# Substitutions in a nanobody designed against a DUF4168 domain

The target is a DUF4168 domain-containing protein from Spirulina subsalsa.

Target sequence: MAVAASEQTTVNHYIAQASGAAISERELAQFVSAWQKLGEIELAFRESAVEIVEEQGFTPERFNAILEAFRNQAEPTPALTNQEKEKLDTIVAQIEPLRQRTQVQMENALQSEGLAPDRFSEIYNTIQQDETLQQRVQQMMESQIGQ

Starting nanobody, numbered sequentially like the target: QVQLVESGGGLVQAGGSLRLSCAASGRTFSISPMGWFRQAPGKEREIVGAIYTLAGVTYYADSVRGRVTISRDYAQNTVYLQMNSLKPEDTAVYYCAAGTDFLNLRVIKEEEYDYWGQGTQVTVSS

Backbone model:
């Protein structure tokens, strides 16, 4: 997904600006719930990915250093052992299905809240440009988390 | 620890294009959102855009909307800023930043980002 869903708003997802009060309280609640679900799903992915890497014997730091070296077409420091090469193959084989399942979960979370992807993106971008609304949404999320 | 390194800056003529890269290293599985900021001489640093890297949700400031695209490469732990139709007013030092609170919607606020790169200069000549 090289292009963000909402930045093609050349059709002017200005709908909020044109209608003034286009975001209803219900839509805002749907957005907040969807946003929180996306965050929970991302946290679960992060935790699972770290577990996969650590079960193969890498620290997350070592693993990411290896990826950086490959990106730069350089050798990792220290160099990869044959055992590390085999473990990296295993990690890749395990993380890819996890990533795909996670993306499906995120799609389902948006769908379950009743917001079309374009409307979700429109609300998200409106919130970024309206500090009062942004603060309101942040407060809604914080009150639901409790502390 | 997360370290961010920007690259791809330089001198370009108005109307031209540049792609900036932000390579992340260290404990990078859990960094999101990632943002691009810029600071022109004598001005406050301002957001250019941001991305929640796994979800792919993006934001772009009005001053660059339609001219920039943020993308990601999970395999390389790298986020890109593609800038097109560059103008002299785009001249600035561009910074990559990363946060760790993916529930934080305040992507335009500098204080919400925990890690910062050193910056890369972009100069757009007329």
């Amino acid at each position: 997904m090289a292009v963000a869903a909402s930045e093609q708003t050349t059709v002017n997802h200005y709908i909020a600006q044109a209608s003034g009060a286009a975001i209803s309280e219900r839509e805002l609640a749907q957005f907040v719930s969807a946003w929180q679900k996306l965050g929970e799903i991302e946290l679960a992915f992060r935790e699972s990915a770290v577990e996969i890497v650590e079960e193969q014997g890498f620290t997350p730091e070592r693993f990411n250093a290896i990826l950086e070296a490959f990106r730069n077409q350089a050798e990792p420091t220290p160099a990869l052992t044959n055992q590390e090469k085999e473990k990296l193959d295993t990690i890749v084989a395990q993380i890819e299905p996890l990533r795909q399942r996670t993306q499906v979960q995120m799609e389902n979370a948006l769908q379950s809240e009743g917001l079309a992807p374009d409307r979700f993106s429109e609300i998200y971008n409106t919130i970024q440009q309206d500090e009062t609304l942004q603060q309101r949404v942040q407060q809604m999320m914080e009150s639901q988390i409790g502390q | 620890q997360v370290q961010l390194v920007e690259s791809g800056g330089g001198l370009v003529q108005a109307g031209g294009s540049l792609r900036l890269s932000c390579a992340a290293s260290g404990r990078t599985f859990s960094i999101s959102p990632m943002g691009w900021f810029r600071q022109a001489p004598g001005k406050e640093r301002e957001i250019v855009g941001a991305i929640y890297t796994l979800a792919g949700v993006t934001y772009y400031a009005d001053s660059v909307r339609g001219r920039v695209t943020i993308s990601r490469d999970y395999a390389q732990n790298t986020v890109y800023l593609q800038m097109n139709s560059l103008k002299p007013e785009d001249t600035a030092v561009y910074y990559c930043a990363a946060g760790t609170d993916f529930l934080n919607l305040r992507v335009i606020k500098e204080e919400e980002y925990d890690y910062w790169g050193q910056g890369t200069q972009v100069t757009v000549s007329s």

All structures and binding outcomes described here are computed predictions rather than measurements.

1. The variant G26P, L103I ranks far worse than the starting design, which remains the template. Binder G26, in CDR1, has no steady target contact, while the backbone of L103, in CDR3, hydrogen-bonds to target W35. The variant cannot be placed reliably. Proline and a β-branched residue both restrict a backbone, so either might distort its loop.

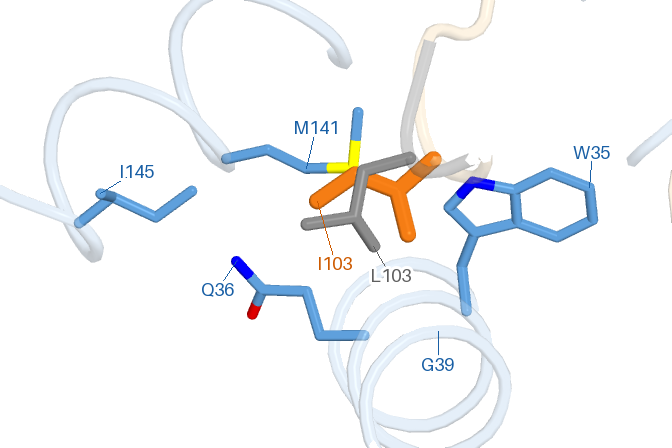
L103I, overlaid on the template pose near target W35, Q36 and G39, with the old side chain gray, the new one orange and target residues blue. Only one of the repeated predictions is pictured each time, with dashes for its possible hydrogen bonds; a bond that most other predictions lack is treated as absent in the text.

2. Y52W with I108L is predicted to weaken binding. Binder Y52, in CDR2, rests against target W35 and Y124, whereas I108, in CDR3, only grazes target Q128. No dependable pose emerges, possibly because the larger indole fits poorly beside the target's aromatic rings.

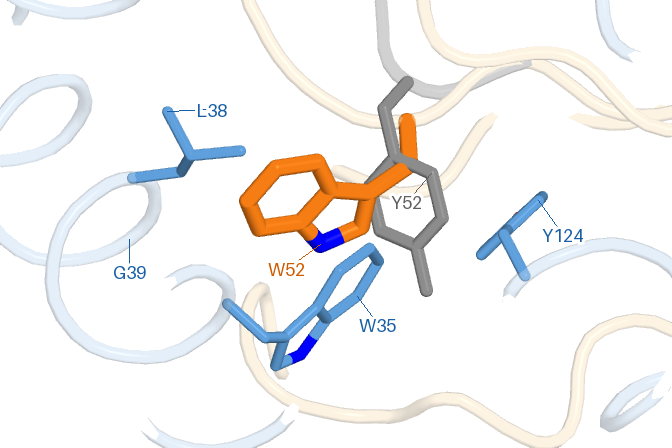
Y52W beside target W35, L38 and Y124.

3. Combining Y59Q and R106K gives a variant that is far inferior by the score, with an uncertain pose. Binder Y59, in CDR2, lies against target Y124 and Q128, and R106, in CDR3, merely brushes target Q134. Losing the broad tyrosine ring seems the likelier cost, since lysine preserves the charge at 106.

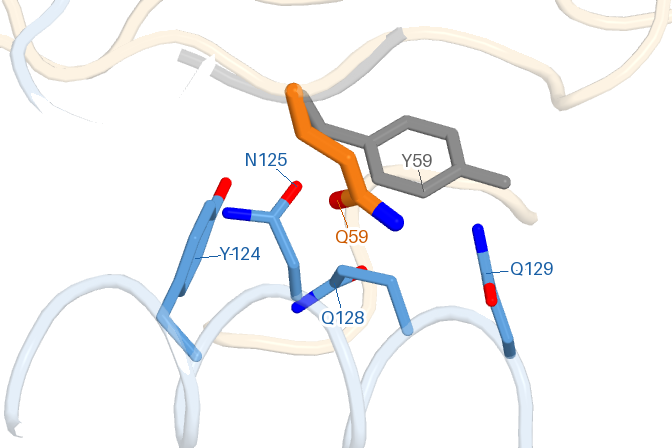
Y59Q, overlaid on the template pose near target Y124 and Q128.

4. S30A with Y52W ranks worse, and its placement is unresolved. Binder S30, in CDR1, bonds to target R46 through its backbone, which alanine could also do. Suspicion therefore falls on the tryptophan shared with variant 2, although it is never tested alone.

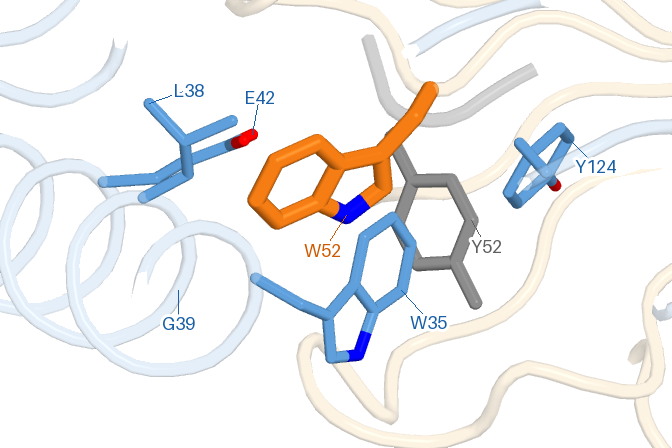
Y52W among target W35, E42 and Y124.

5. The CDR2 substitutions Y52R and L54Q are predicted to strengthen binding, and this variant becomes the template. Binder R52 keeps the contact with target W35 but gives up Y124. Binder Q54 retains the leucine's contacts with target F45 and M106, and adds packing and a backbone hydrogen bond with E42. Long polar side chains may suit this mixed aromatic and acidic surface. The pose also shifts: the backbone of binder V107 bonds to target Q128 and the framework reaches target L67 and R71, while the Y59 contact with target Y124 and the T100 bond to target R46 disappear.

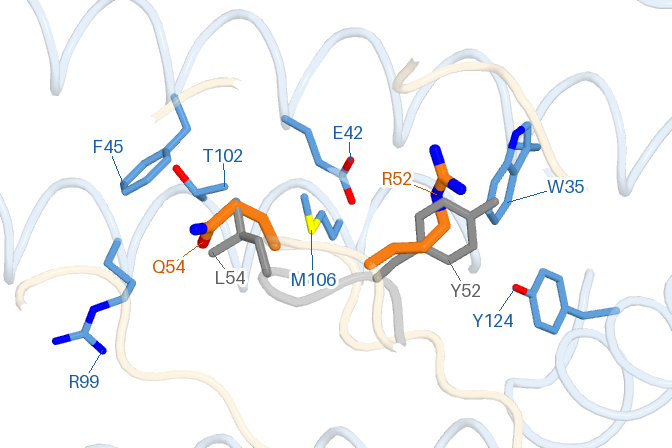
L54Q and Y52R with target W35, E42, F45 and M106.

6. Adding G26D, F102Q and L103Q ranks better, and all three are carried forward. Binder D26 exchanges the glycine's backbone bond to target N64 for a slight contact with R71. In CDR3, Q102 touches target E42, where phenylalanine also covered G39 and L43, and Q103 keeps the backbone bond to target W35. In the shifted pose, binder R52 meets target L38 and forms a salt bridge with E42. That pairing may offset the lost packing, but no single substitution can be credited.

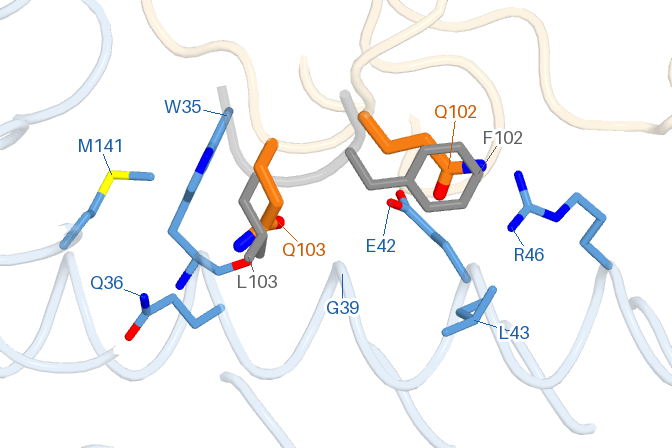
F102Q and L103Q near target W35, G39, E42 and L43.

7. The variant D26G, F29Y, V107N is predicted to bind far worse. Binder G26 recovers its bond to target N64, but the CDR1 ring at 29 moves from target A49 to V50 as the pose shifts. Binder N107 loses the valine's packing and backbone bond with target Q128. The weakened CDR3 attachment and a hydroxyl introduced at a nonpolar patch are both plausible causes.

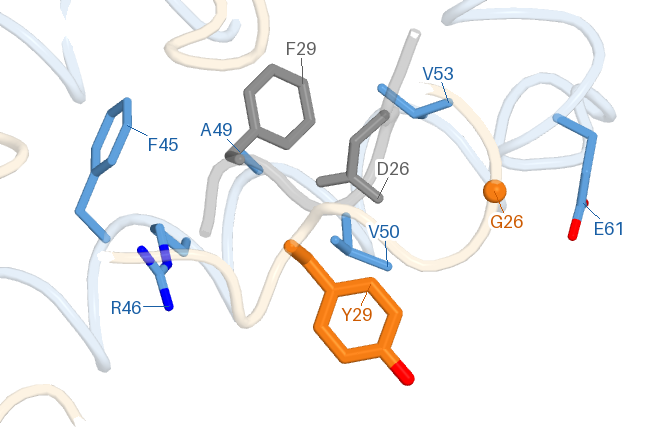
F29Y and D26G, with target A49, V50 and V53 among the residues drawn.

8. P33V with A55S is far superior by the score and supplies the new template. Neither proline nor valine at binder position 33, in CDR1, contacts the target steadily. In CDR2, S55 leaves the alanine's partner, target L38, and only skims M106. These local contacts do not explain the gain. The pose changes, however, bringing binder framework residues Q3 and V5 to target R71 and S25 to target L67, perhaps because removing proline lets CDR1 settle differently.

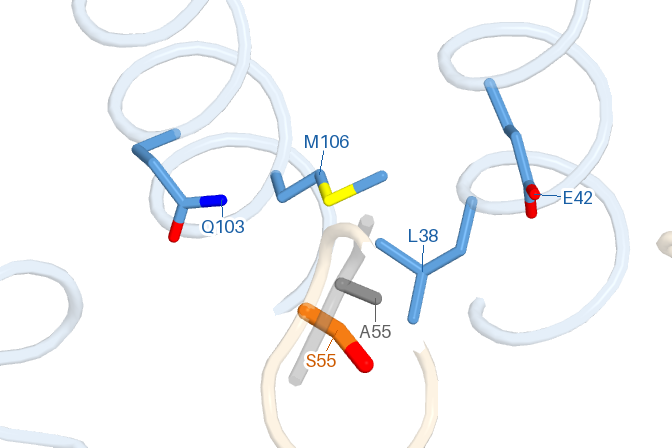
A55S near target L38 and M106.

9. The CDR3 pair T100Y and R106Y ranks far worse, leaving no trustworthy pose. In the template, binder T100 has only a marginal contact with target R46, but R106 now lies along target Q134 and hydrogen-bonds to it. Tyrosine may fail to reproduce that flexible reach, or may crowd position 100.

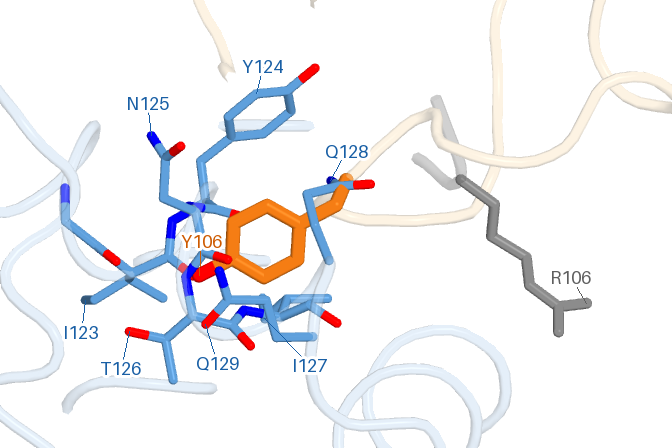
R106Y, overlaid on the template pose near target Y124, N125 and Q128.

10. T28S with L105E is predicted to weaken binding greatly, and the complex is no longer well defined. Binder T28, in CDR1, is peripheral to target R46 and V50. Binder L105, in CDR3, nestles among target F31, W35, Y124 and V137, with its backbone bonded to Q128. Burying a carboxylate in this hydrophobic pocket is the probable penalty.

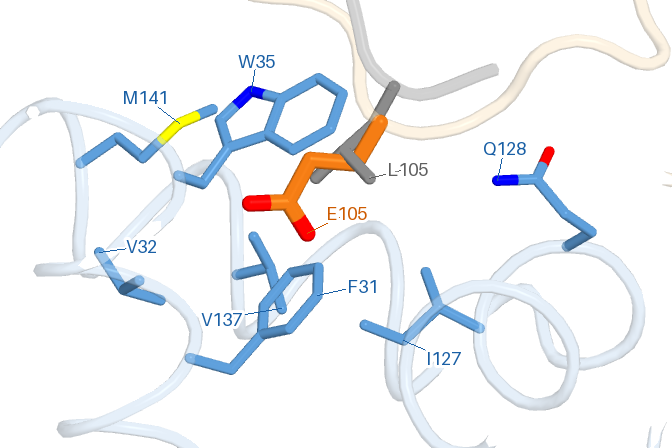
L105E, overlaid on the template pose among target F31, W35 and V137.

11. The variant S32Y, Y59R is predicted to bind far worse and has no reliable placement. Binder S32, in CDR1, hydrogen-bonds to target E42 and R46, a spacing that tyrosine probably cannot match. Arginine also removes the binder ring at 59, which rests on target N125 and Q128, echoing variant 3.

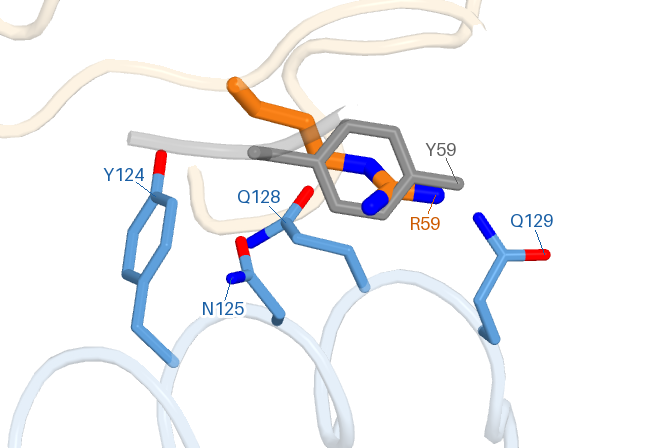
Y59R near target Y124, N125 and Q128.

12. G56K with R106I is far inferior by the score, again without a settled pose. Binder G56, in CDR2, lies at the fringe of target V11 and N12, where lysine may lack room. The isoleucine side chain cannot supply the hydrogen bond from binder R106 to target Q134.

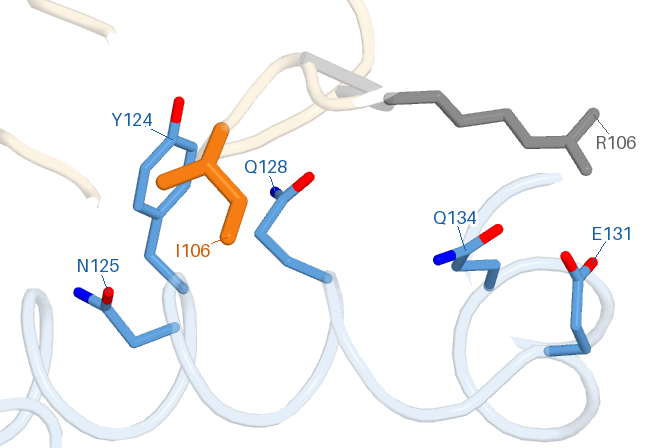
R106I, overlaid on the template pose near target Q128, E131 and Q134.

13. Introducing I31E and L105F ranks worse. Binder E31, in CDR1, remains marginal, brushing target R46 as well as E42. Binder F105 keeps target W35, V137 and the backbone bond to Q128, but trades F31 and Y124 for I127, Q134 and M141. The larger ring apparently sits differently in the pocket. Binder Q3 and V5 also release target R71.

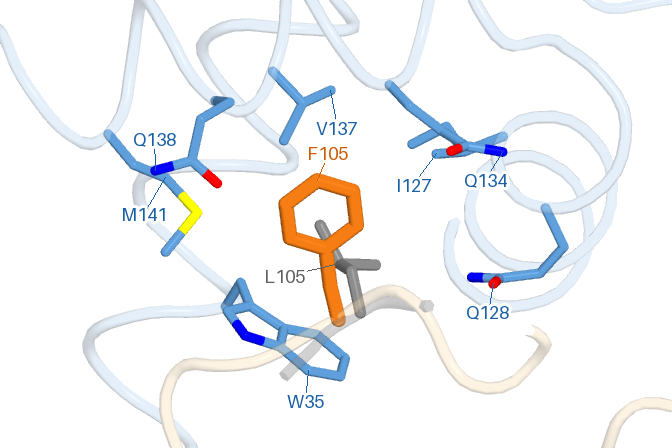
L105F among target W35, I127, V137 and M141.

14. T28Q, F29Q and R106K together are predicted to bind far worse. Binder position 28 stays peripheral. Binder Q29 keeps its backbone bond to target R46, touches F45 and bonds to R99, but abandons the phenylalanine's packing against R46, A49, V50, V53 and I95. Binder K106 still meets target Q134, without the hydrogen bond. The new polar contact seems a poor replacement for so much nonpolar burial.

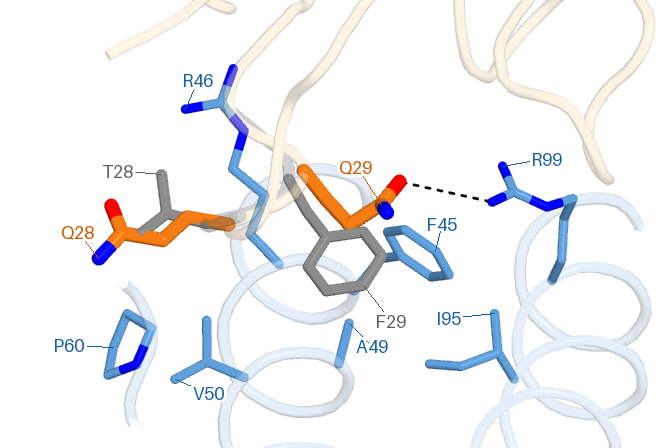
F29Q and T28Q near target R46, A49, V50, I95 and R99.

15. T28I with S30Q is inferior by the score. Binder I28 reaches target P60, and Q30 preserves the backbone bond to target R46. Despite gains elsewhere, including binder F29 against target F63, the contacts of binder Q3, V5 and S25 with target R71 and L67 are lost, which may outweigh them.

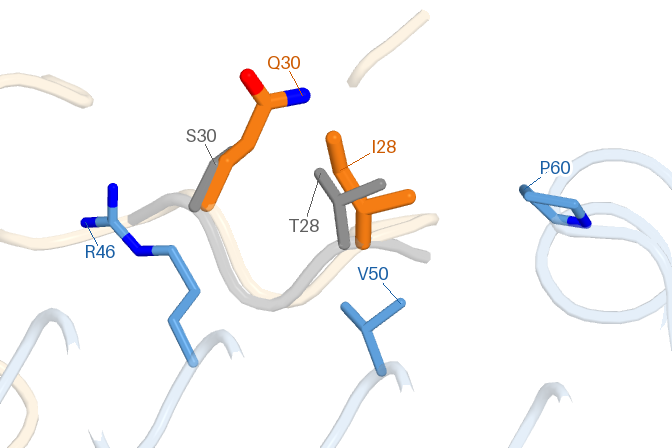
T28I and S30Q near target R46, V50 and P60.

16. The CDR2 variant Q54L, V57I, T58K ranks about level with the template, which is retained. Binder L54 still contacts target E42, F45 and M106, and gains a backbone bond to target Q103. Binder I57 keeps target F120 and Y124, and K58 keeps the backbone bond to target N125. Preserved contacts probably explain the tolerance, and glutamine at 54 appears dispensable in this setting.

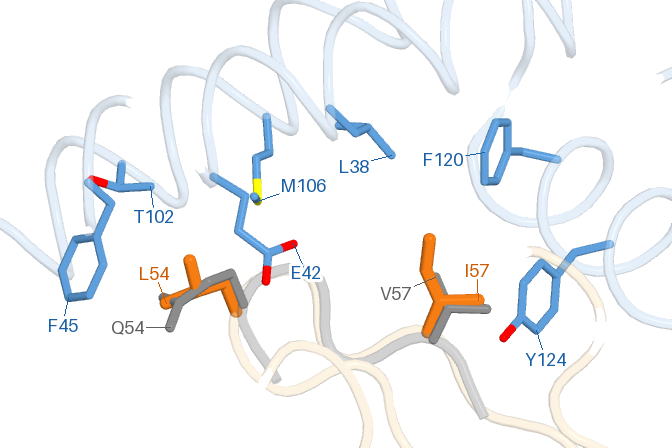
Q54L and V57I with target F45, M106, F120 and Y124.

17. T28D and I31A are predicted to weaken binding sharply. Binder D28 forms a salt bridge with target R71, while A31, like the isoleucine, scarcely reaches target E42. The pose shifts, and binder Q3, V5 and S25 lose target R71 and L67. The new ion pair may come at the expense of that broader framework contact.

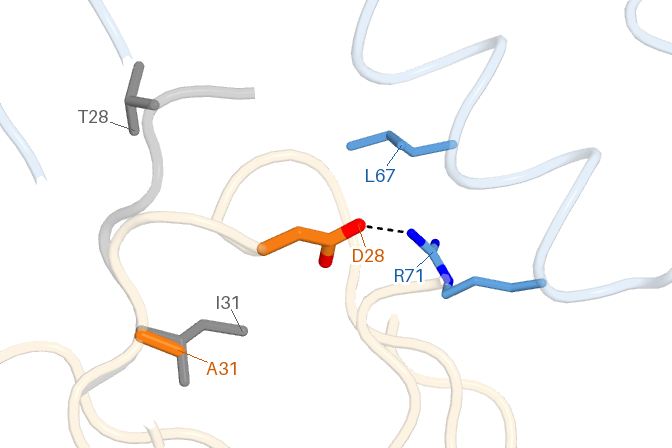
T28D near target L67 and R71, with the old binder overlaid on the new pose.

18. S30F with Q102F ranks far worse. Binder F30 keeps its backbone bond to target R46 and reaches L67. Binder F102 adds target R46 to the contacts with G39, E42 and L43 that glutamine makes in the template. Yet the shifted pose loses the same framework contacts and puts binder D26 near the like-charged target D89, changes that may outweigh the added aromatic packing.

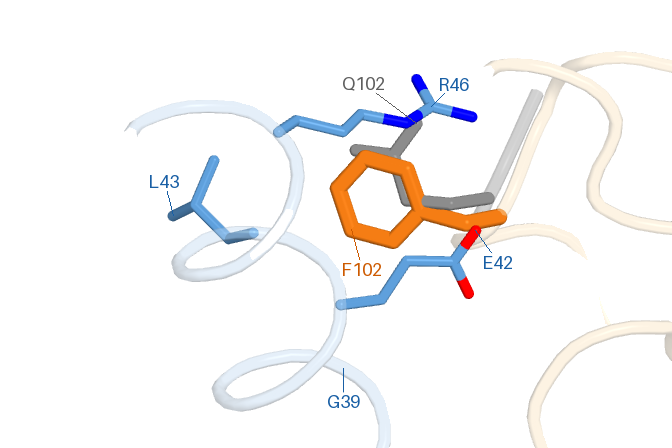
Q102F near target G39, E42, L43 and R46, with the old binder overlaid on the new pose.

The best design overall is variant 8, which carries G26D, P33V, Y52R, L54Q, A55S, F102Q and L103Q. It ranks far better than the start, and its interface is predicted with confidence.

Final sequence: QVQLVESGGGLVQAGGSLRLSCAASDRTFSISVMGWFRQAPGKEREIVGAIRTQSGVTYYADSVRGRVTISRDYAQNTVYLQMNSLKPEDTAVYYCAAGTDQQNLRVIKEEEYDYWGQGTQVTVSS

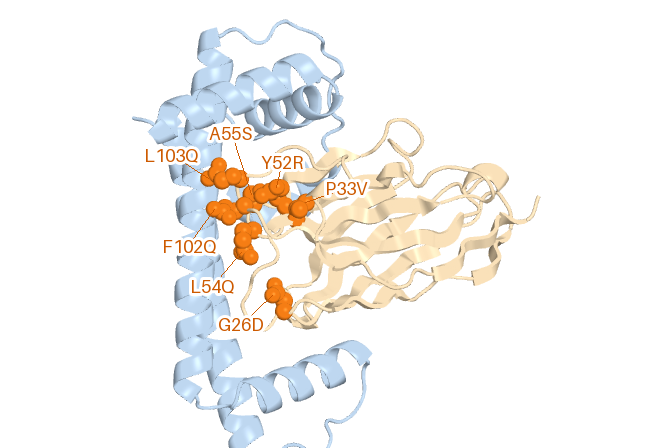
The final complex, with the target pale blue, the binder pale orange and side chains that differ from the start as orange spheres.

Although every variant combines substitutions, the predictions favor a recognizable arrangement on this helical target. Hydrophobic side chains carry the interface: binder F29 against target A49, V50, V53 and I95, binder L105 among target F31, W35, Y124 and V137, and valine or isoleucine at 57 against target F120 and Y124. Around them, the favored binder has arginine at 52 beside target W35, glutamine or leucine at 54, tyrosine at 59 and glutamines at 102 and 103. Binder S32 hydrogen-bonds to target E42 and R46, and R106 to target Q134, while backbone bonds secure target W35, R46, N125 and Q128.

The predictions disfavor variants with polar replacements at binder positions 29, 105 or 107, tryptophan at 52, or loss of Y59 or R106. They also weigh against substitutions at 28, 30 and 31 that, even while adding local contacts, accompany loss of the framework's hold on target L67 and R71.